Nanobody variants against the co-chaperone DjlA N-terminal domain-containing protein

Target, the co-chaperone DjlA N-terminal domain-containing protein: MSDTPSLTAQDALVALMIAVSASDENIRTSELVKISNMVNHLPVFAEYGDNLSGISSTVFDLLEQEDGLDALFGLIREALPERLYETAYALACDVAAADGNVTEGEGRMLEEIRYELKVDRLHAAAIERGARARHLTL

Starting nanobody, numbered sequentially along the chain: QWQLVESGGGLVQAGGSLRLSCTASGFTFSRIIMGWYRQTAGNEREWVAFIFDSGSIRYADSVKGRFTISRDNAKNTVYLQMNSLKPEDTAVYYCAAITLGKNAGTHWGQGTPVTVSS

The predicted pose of the binder on its target:
Amino acid sequence: MSDTPSLTAQDALVALMIAVSASDENIRTSELVKISNMVNHLPVFAEYGDNLSGISSTVFDLLEQEDGLDALFGLIREALPERLYETAYALACDVAAADGNVTEGEGRMLEEIRYELKVDRLHAAAIERGARARHLTL
Amino acid sequence: QWQLVESGGGLVQAGGSLRLSCTASGFTFSRIIMGWYRQTAGNEREWVAFIFDSGSIRYADSVKGRFTISRDNAKNTVYLQMNSLKPEDTAVYYCAAITLGKNAGTHWGQGTPVTVSS
Repeated sequence: MSDTPSLTAQDALVALMIAVSASDENIRTSELVKISNMVNHLPVFAEYGDNLSGISSTVFDLLEQEDGLDALFGLIREALPERLYETAYALACDVAAADGNVTEGEGRMLEEIRYELKVDRLHAAAIERGARARHLTL
Repeated sequence: QWQLVESGGGLVQAGGSLRLSCTASGFTFSRIIMGWYRQTAGNEREWVAFIFDSGSIRYADSVKGRFTISRDNAKNTVYLQMNSLKPEDTAVYYCAAITLGKNAGTHWGQGTPVTVSS
């Protein structure tokens, strides 16, 4: 077997959430904490081994490289079954909506995720609207 | 109980250097992300740098090439070496300890003021 470790599906979901957070120039600790809290509460992460910090550092390093985003999506598609692509998009939307407003950088990343994971446009719109509705404040 | 204590702030002329330190207790230091933030009056805290438990480092664009973050796990201390300081770097600098996993949260120091005179 190769000495190259494969990502788990759960690692791929984490990597995608971190990529949304990292799309901004100003990285916030609240975003990393939010992602960690989502990982601890959502059923898709049952039995996850807390590789959040390792995945975060890998994603940040990749995103600083030329073609790093393409490499990241290659790893994600290899690890994540297609039946979870909409789940991945939904988690990405929740991260982007967590601070109340989707930034321009986060919006561009969400468009890239939708394209790369072939999420149906009507489903993506519904998922985005649901995430925004859950994160409105009074 | 946890504690974060910053030191090394002060008054310095533009073009000068300062080295900030932050000593942490009450954490498993080798397993936390350490960072520096800064805040000017009337603004939100602005990210400056992270150093991950893995040793991976990331800087804000405004400080790249001028600031260097490092950590010494044996001393439970993170450092920020600030070179080529500008008046725009004047702020209160906060150490942050970021725990992840089941006890996720951000923990802040009290802040150490830095003033860069023109």

All structures and outcomes here are computed predictions, and no binding has been measured.

1. L100R replaces a CDR3 leucine that rests against target S36, L52 and S53 in the starting design, the first baseline. For this variant, predicted binding deteriorates sharply, and the baseline stays. No reliable bound arrangement emerges, which suggests that a long, charged side chain fits poorly where leucine meets the nonpolar target L52.

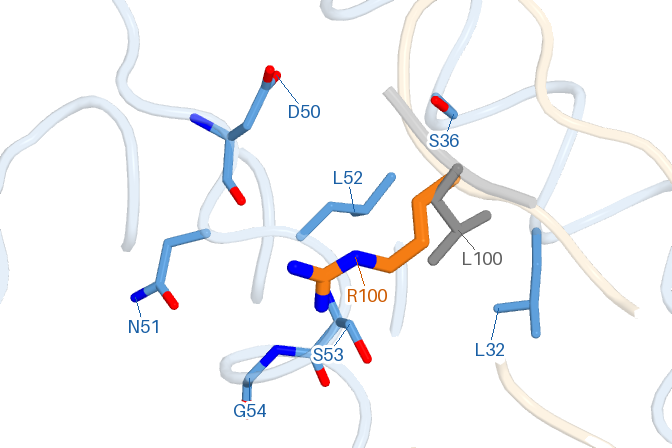
L100R laid onto the baseline pose near target S36, L52 and S53, with the old side chain gray, the new one orange and target residues blue. These views use one predicted model apiece and draw its polar contacts as dashes; some don't hold up in repeat predictions, and the text doesn't count them.

2. D53S and S54H alter neighboring CDR2 residues that hydrogen-bond to target S53 and S57, respectively. The pair is flagged for a large predicted affinity loss and is dropped. The binder can no longer be placed with confidence. Serine may fall short of the aspartate's partner, or histidine may crowd the helix, but the two effects cannot be separated.

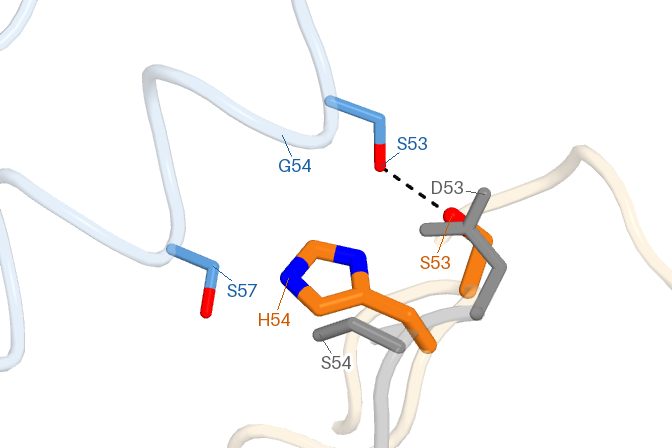
D53S and S54H beside target S53, G54 and S57.

3. S56Q lengthens a CDR2 side chain that hydrogen-bonds to target S57 and D61. The change seems to do nothing for predicted binding, so serine stays. Glutamine lies against target S57 and bonds to its side chain and backbone, while the bond to target D61 disappears, as does the one from binder S54 to target S57. The gains and losses plausibly cancel.

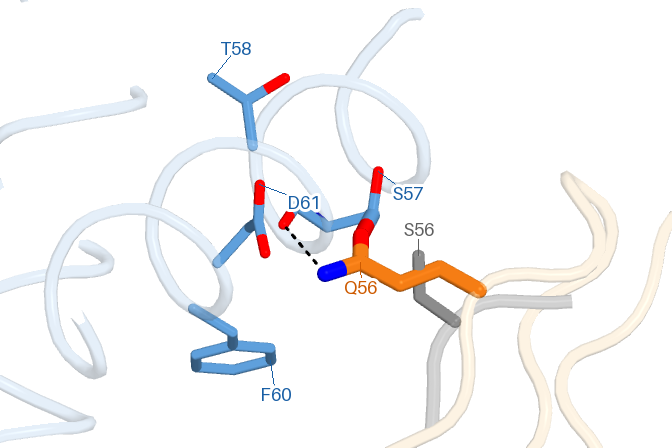
S56Q with target S57, F60 and D61.

4. F52V shrinks a CDR2 residue lying on target S56 and F60, and T106N replaces a CDR3 threonine that touches and hydrogen-bonds to target T29. After these substitutions, the binder is expected to hold the target more loosely than the baseline does, and neither is kept. V52 contacts target S53, S56 and F60, N106 retains the T29 interactions and reaches target V33, and binder S56 settles against target S57. Touching more residues need not mean fitting better: valine may cover F60 less well than an aromatic ring, though N106 could also be responsible.

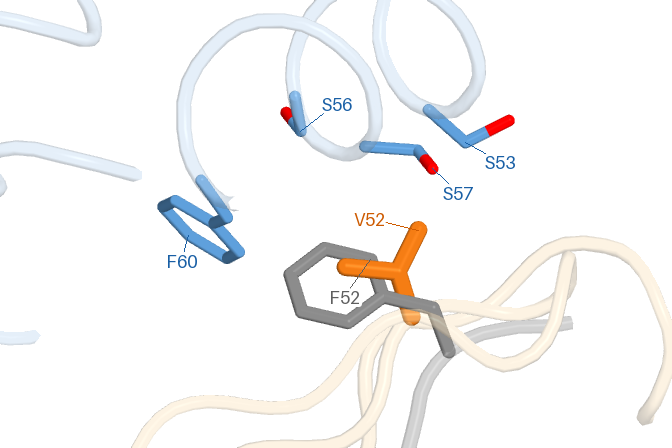
F52V with target S53, S56, S57 and F60.

5. D53K and R58E reverse two CDR2 charges. Binder D53 hydrogen-bonds to target S53, while R58 leans on target F60 and forms a salt bridge with target E64. The prediction for this pair on the target is severe impairment, and the baseline stands. There is no dependable complex to inspect. Repulsion between the new glutamate and target D61 and E64 is a reasonable inference, and the lysine may add its own penalty.

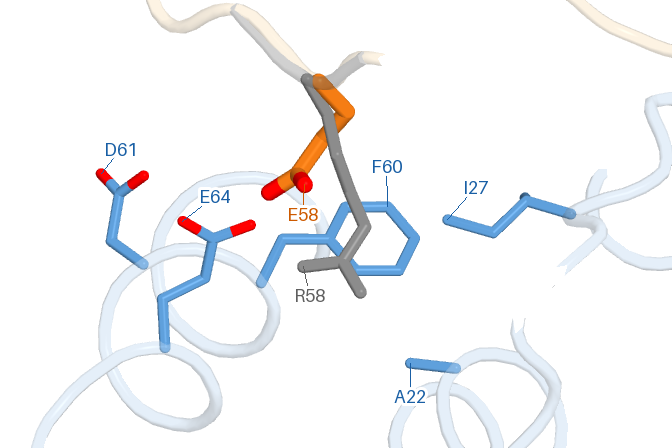
R58E laid onto the baseline pose, near target F60, D61 and E64.

6. T99D puts a negative charge at a CDR3 position with no persistent target contact. The binder bearing T99D far outperforms the baseline in the prediction and takes its place. D99 has no persistent contact either, but hydrogen bonds appear elsewhere: framework E44 and the R45 backbone engage target N26, and the binder's L100 backbone engages target S36. The effect looks indirect, perhaps through a CDR3 shape that seats the whole nanobody better.

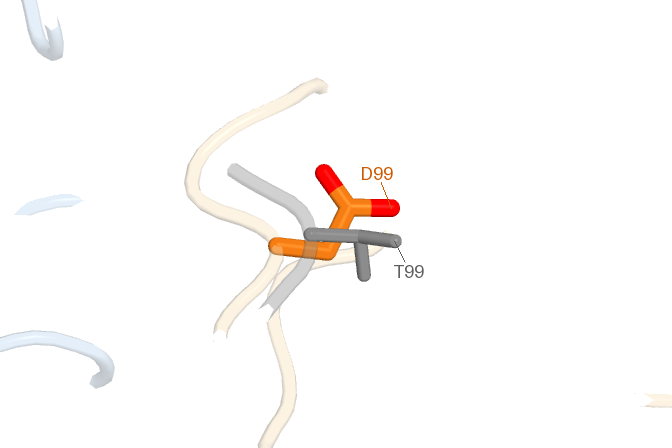
T99D, with no target residue close enough to be drawn.

7. K102P replaces a CDR3 lysine whose backbone hydrogen-bonds to target N40. For the K102P variant, modelled binding persists essentially unchanged, and lysine is retained. Proline, which restricts the backbone and has no amide hydrogen, only grazes N40. Either the lost bond matters little or a stiffer loop makes up for it.

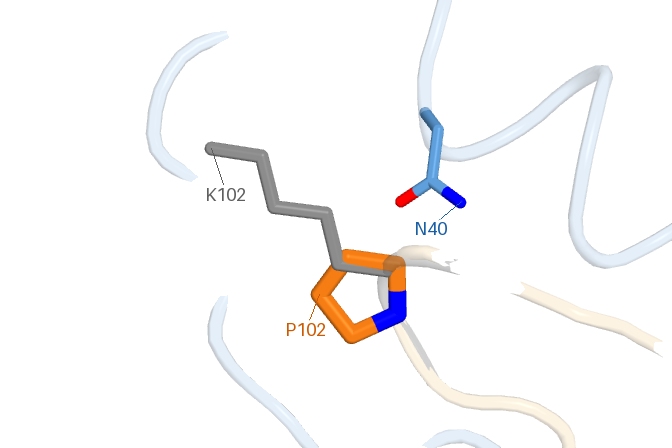
K102P next to target N40.

8. S54Y and L100F introduce aromatic rings. Binder S54 hydrogen-bonds to target S57, while L100 nestles against target L32, S36 and L52 and bonds to S36 through its backbone. The combined change seems to hurt predicted binding and is set aside. F100 preserves the leucine's contacts, but Y54 finds no lasting partner, and binder K102 loses its bond to target N40. Losing the serine's hydrogen bond is a plausible cause, although the larger F100 may also shift CDR3.

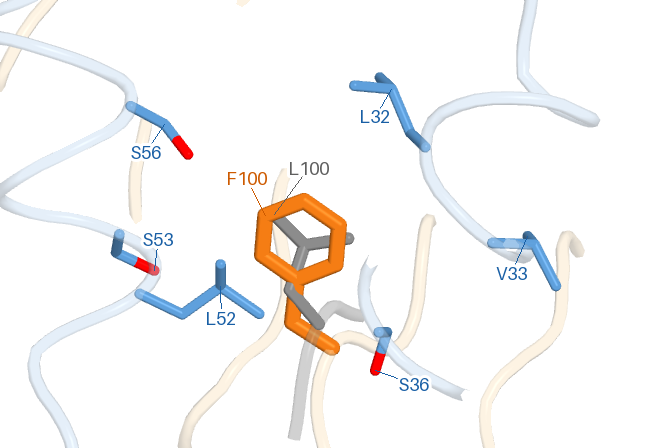
L100F among target L32, S36 and L52.

9. R31K swaps one positive residue for another in CDR1, where arginine lies against target D50 and forms a salt bridge with it. After R31K, the binder is predicted to hold on about as tightly as the baseline, which is unchanged. Lysine makes no stable contact, so the salt bridge appears to contribute little, as is common for charge pairs exposed to water.

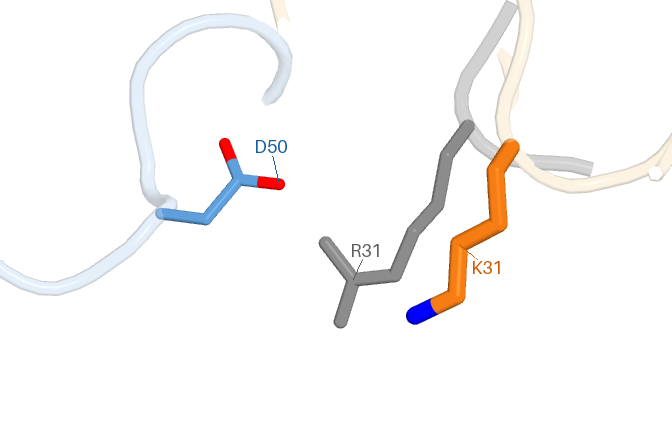
R31K near target D50.

10. R58H replaces the CDR2 arginine that lies along target F60 and E64 and pairs with the charge of E64. The computed verdict for R58H on the target is a probable improvement, and it joins T99D in the baseline. Histidine sits against target F60, D61 and E64 and hydrogen-bonds to both acidic residues. A compact polar ring seems to suit this mixed aromatic and acidic patch better than a flexible arginine, even without the salt bridge.

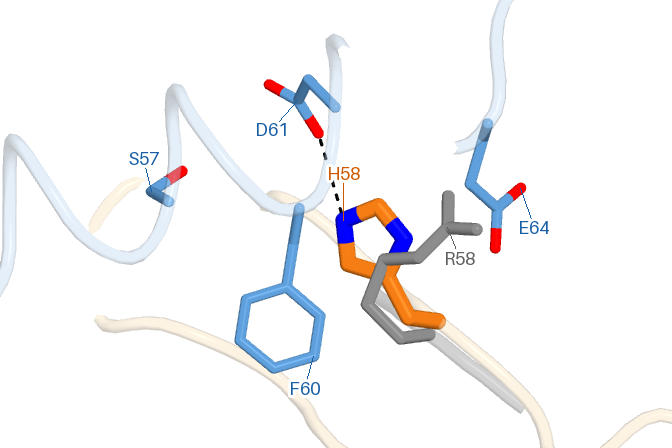
R58H with target F60, D61 and E64.

11. I98Y enlarges a CDR3 residue that rests on target T29 and L32. The binder bearing I98Y is predicted to underperform the baseline by a wide margin, so isoleucine stays. The variant has no trustworthy placement on the target. The space against this helix probably accepts a branched aliphatic side chain but not a long ring with a polar tip.

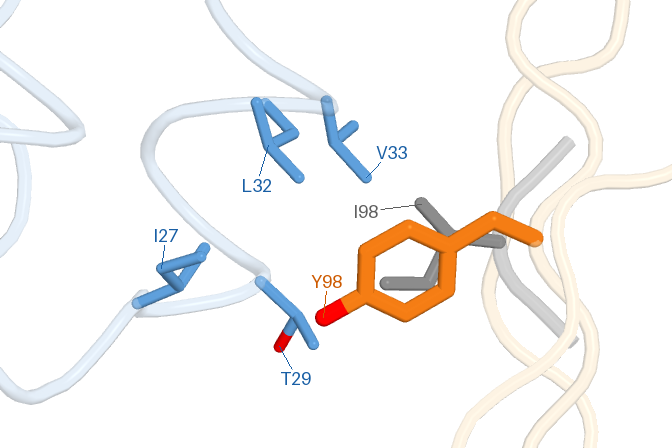
I98Y with target I27, T29, L32 and V33.

12. G105R adds a long, charged side chain at a CDR3 glycine that only brushes target V33. It is flagged as making no apparent difference to predicted affinity and is not adopted. Arginine likewise just skims V33, and binder R31 loses its close packing with target D50. Position 105 presumably leaves the side chain room to point into solvent.

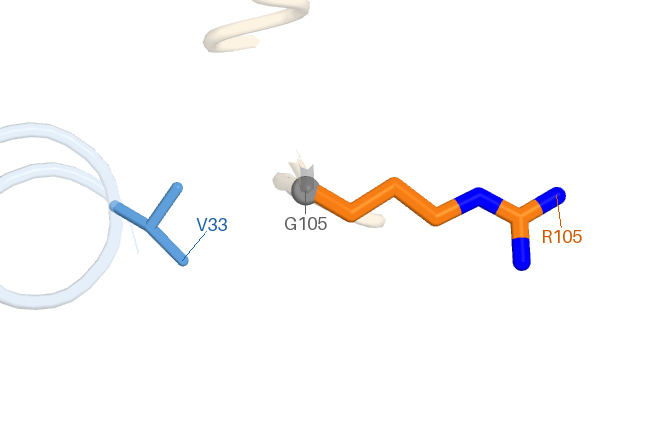
G105R near target V33.

13. G101Q and T106H both fall in CDR3. The G101 backbone hydrogen-bonds to target S36 and N40, and T106 touches and bonds to target T29. For this variant, computed binding deteriorates greatly, and both substitutions are discarded. H106 keeps the T29 interactions and adds target V33, whereas Q101 has only glancing contact with target S36, N40 and D50. Binder R31 also parts from target D50, and I98 from target L32. Glycine may be what lets the backbone approach the helix, but a cost from histidine cannot be excluded.

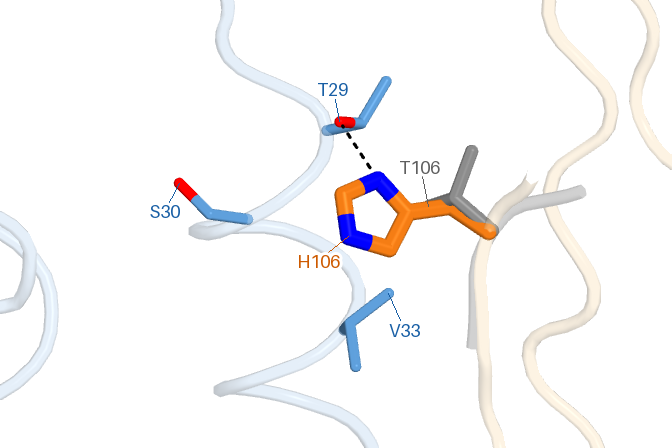
T106H with target T29, S30 and V33.

14. R31D reverses the charge of the CDR1 arginine paired with target D50. The change seems to leave predicted binding where it is, and the baseline keeps arginine. Aspartate has no consistent contact with the target. Together with R31K, this suggests that neither the salt bridge nor the charge at position 31 matters much.

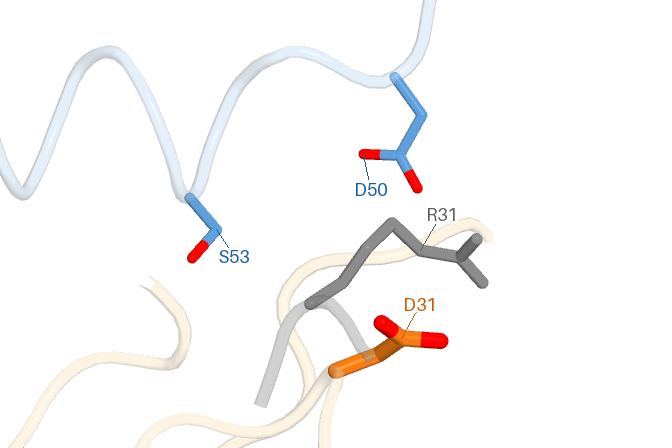
R31D with target D50 and S53.

15. I98H and L100H put polar rings at two aliphatic CDR3 positions. I98 contacts target T29 and L32, while L100 contacts target L32, S36 and L52 and makes a backbone bond to S36. On the target, the pair gives a major predicted impairment and is not carried forward. No convincing docked structure results. As with I98Y and L100R, a preference for aliphatic side chains would explain this, though neither histidine is tested alone.

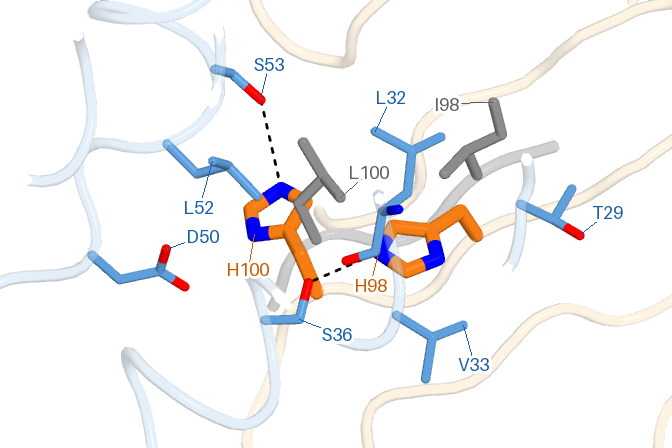
I98H and L100H with target T29, L32, S36 and L52.

16. F29V shrinks a CDR1 residue with no sustained target contact, and A104P replaces a CDR3 alanine that lightly touches target V33, S36 and N37. The binder bearing both outperforms the baseline in predicted binding and replaces it. V29 still makes no sustained contact, while P104 packs against V33, S36 and N37. Binder R31 lets go of target D50, and I98 of target L32. Proline may supply extra surface and steady the loop, but an indirect contribution from F29V remains possible.

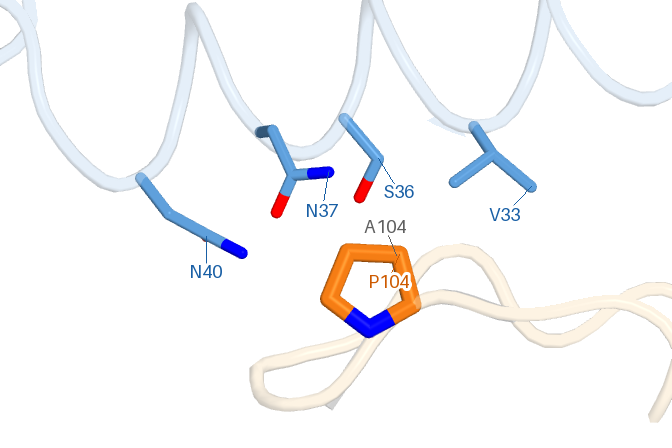
A104P with target V33, S36, N37 and N40.

The best design overall carries F29V, R58H, T99D and A104P, has a confidently modelled interface, and is predicted to bind far better than the start: QWQLVESGGGLVQAGGSLRLSCTASGFTVSRIIMGWYRQTAGNEREWVAFIFDSGSIHYADSVKGRFTISRDNAKNTVYLQMNSLKPEDTAVYYCAAIDLGKNPGTHWGQGTPVTVSS

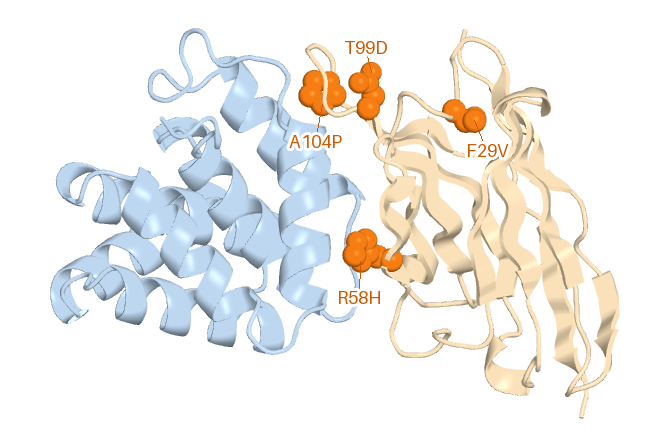
The whole final complex, with the target pale blue, the binder pale orange and the side chains of F29V, R58H, T99D and A104P as orange spheres.

The predictions favor a CDR3 that fits closely against the target helix running from T29 to N40. That means aliphatic side chains at binder I98 and L100, and probably glycine at 101 for backbone bonds to target S36 and N40, with T106 bonding to target T29. Aspartate is strongly favored at binder position 99 despite lacking a direct partner, and proline at 104 is favored at least in company with V29.

In CDR2, the preferred pattern is aromatic F50 and F52 against target F60, short polar D53, S54 and S56 bonding to target S53, S57 and D61, and histidine at 58 facing target F60, D61 and E64. Framework Y37, E44, R45, W47 and W108 cover the target stretch from N26 to T29, although no variant tests them.

The predictions argue against tyrosine at binder position 98 and arginine at 100. Paired substitutions also counsel against histidines at those positions, bulk at 54 or 101, a smaller residue at 52, replacing T106, and charge reversal at 53 and 58. Binder positions 31, 56, 102 and 105 tolerate the substitutions tried, with no predicted gain.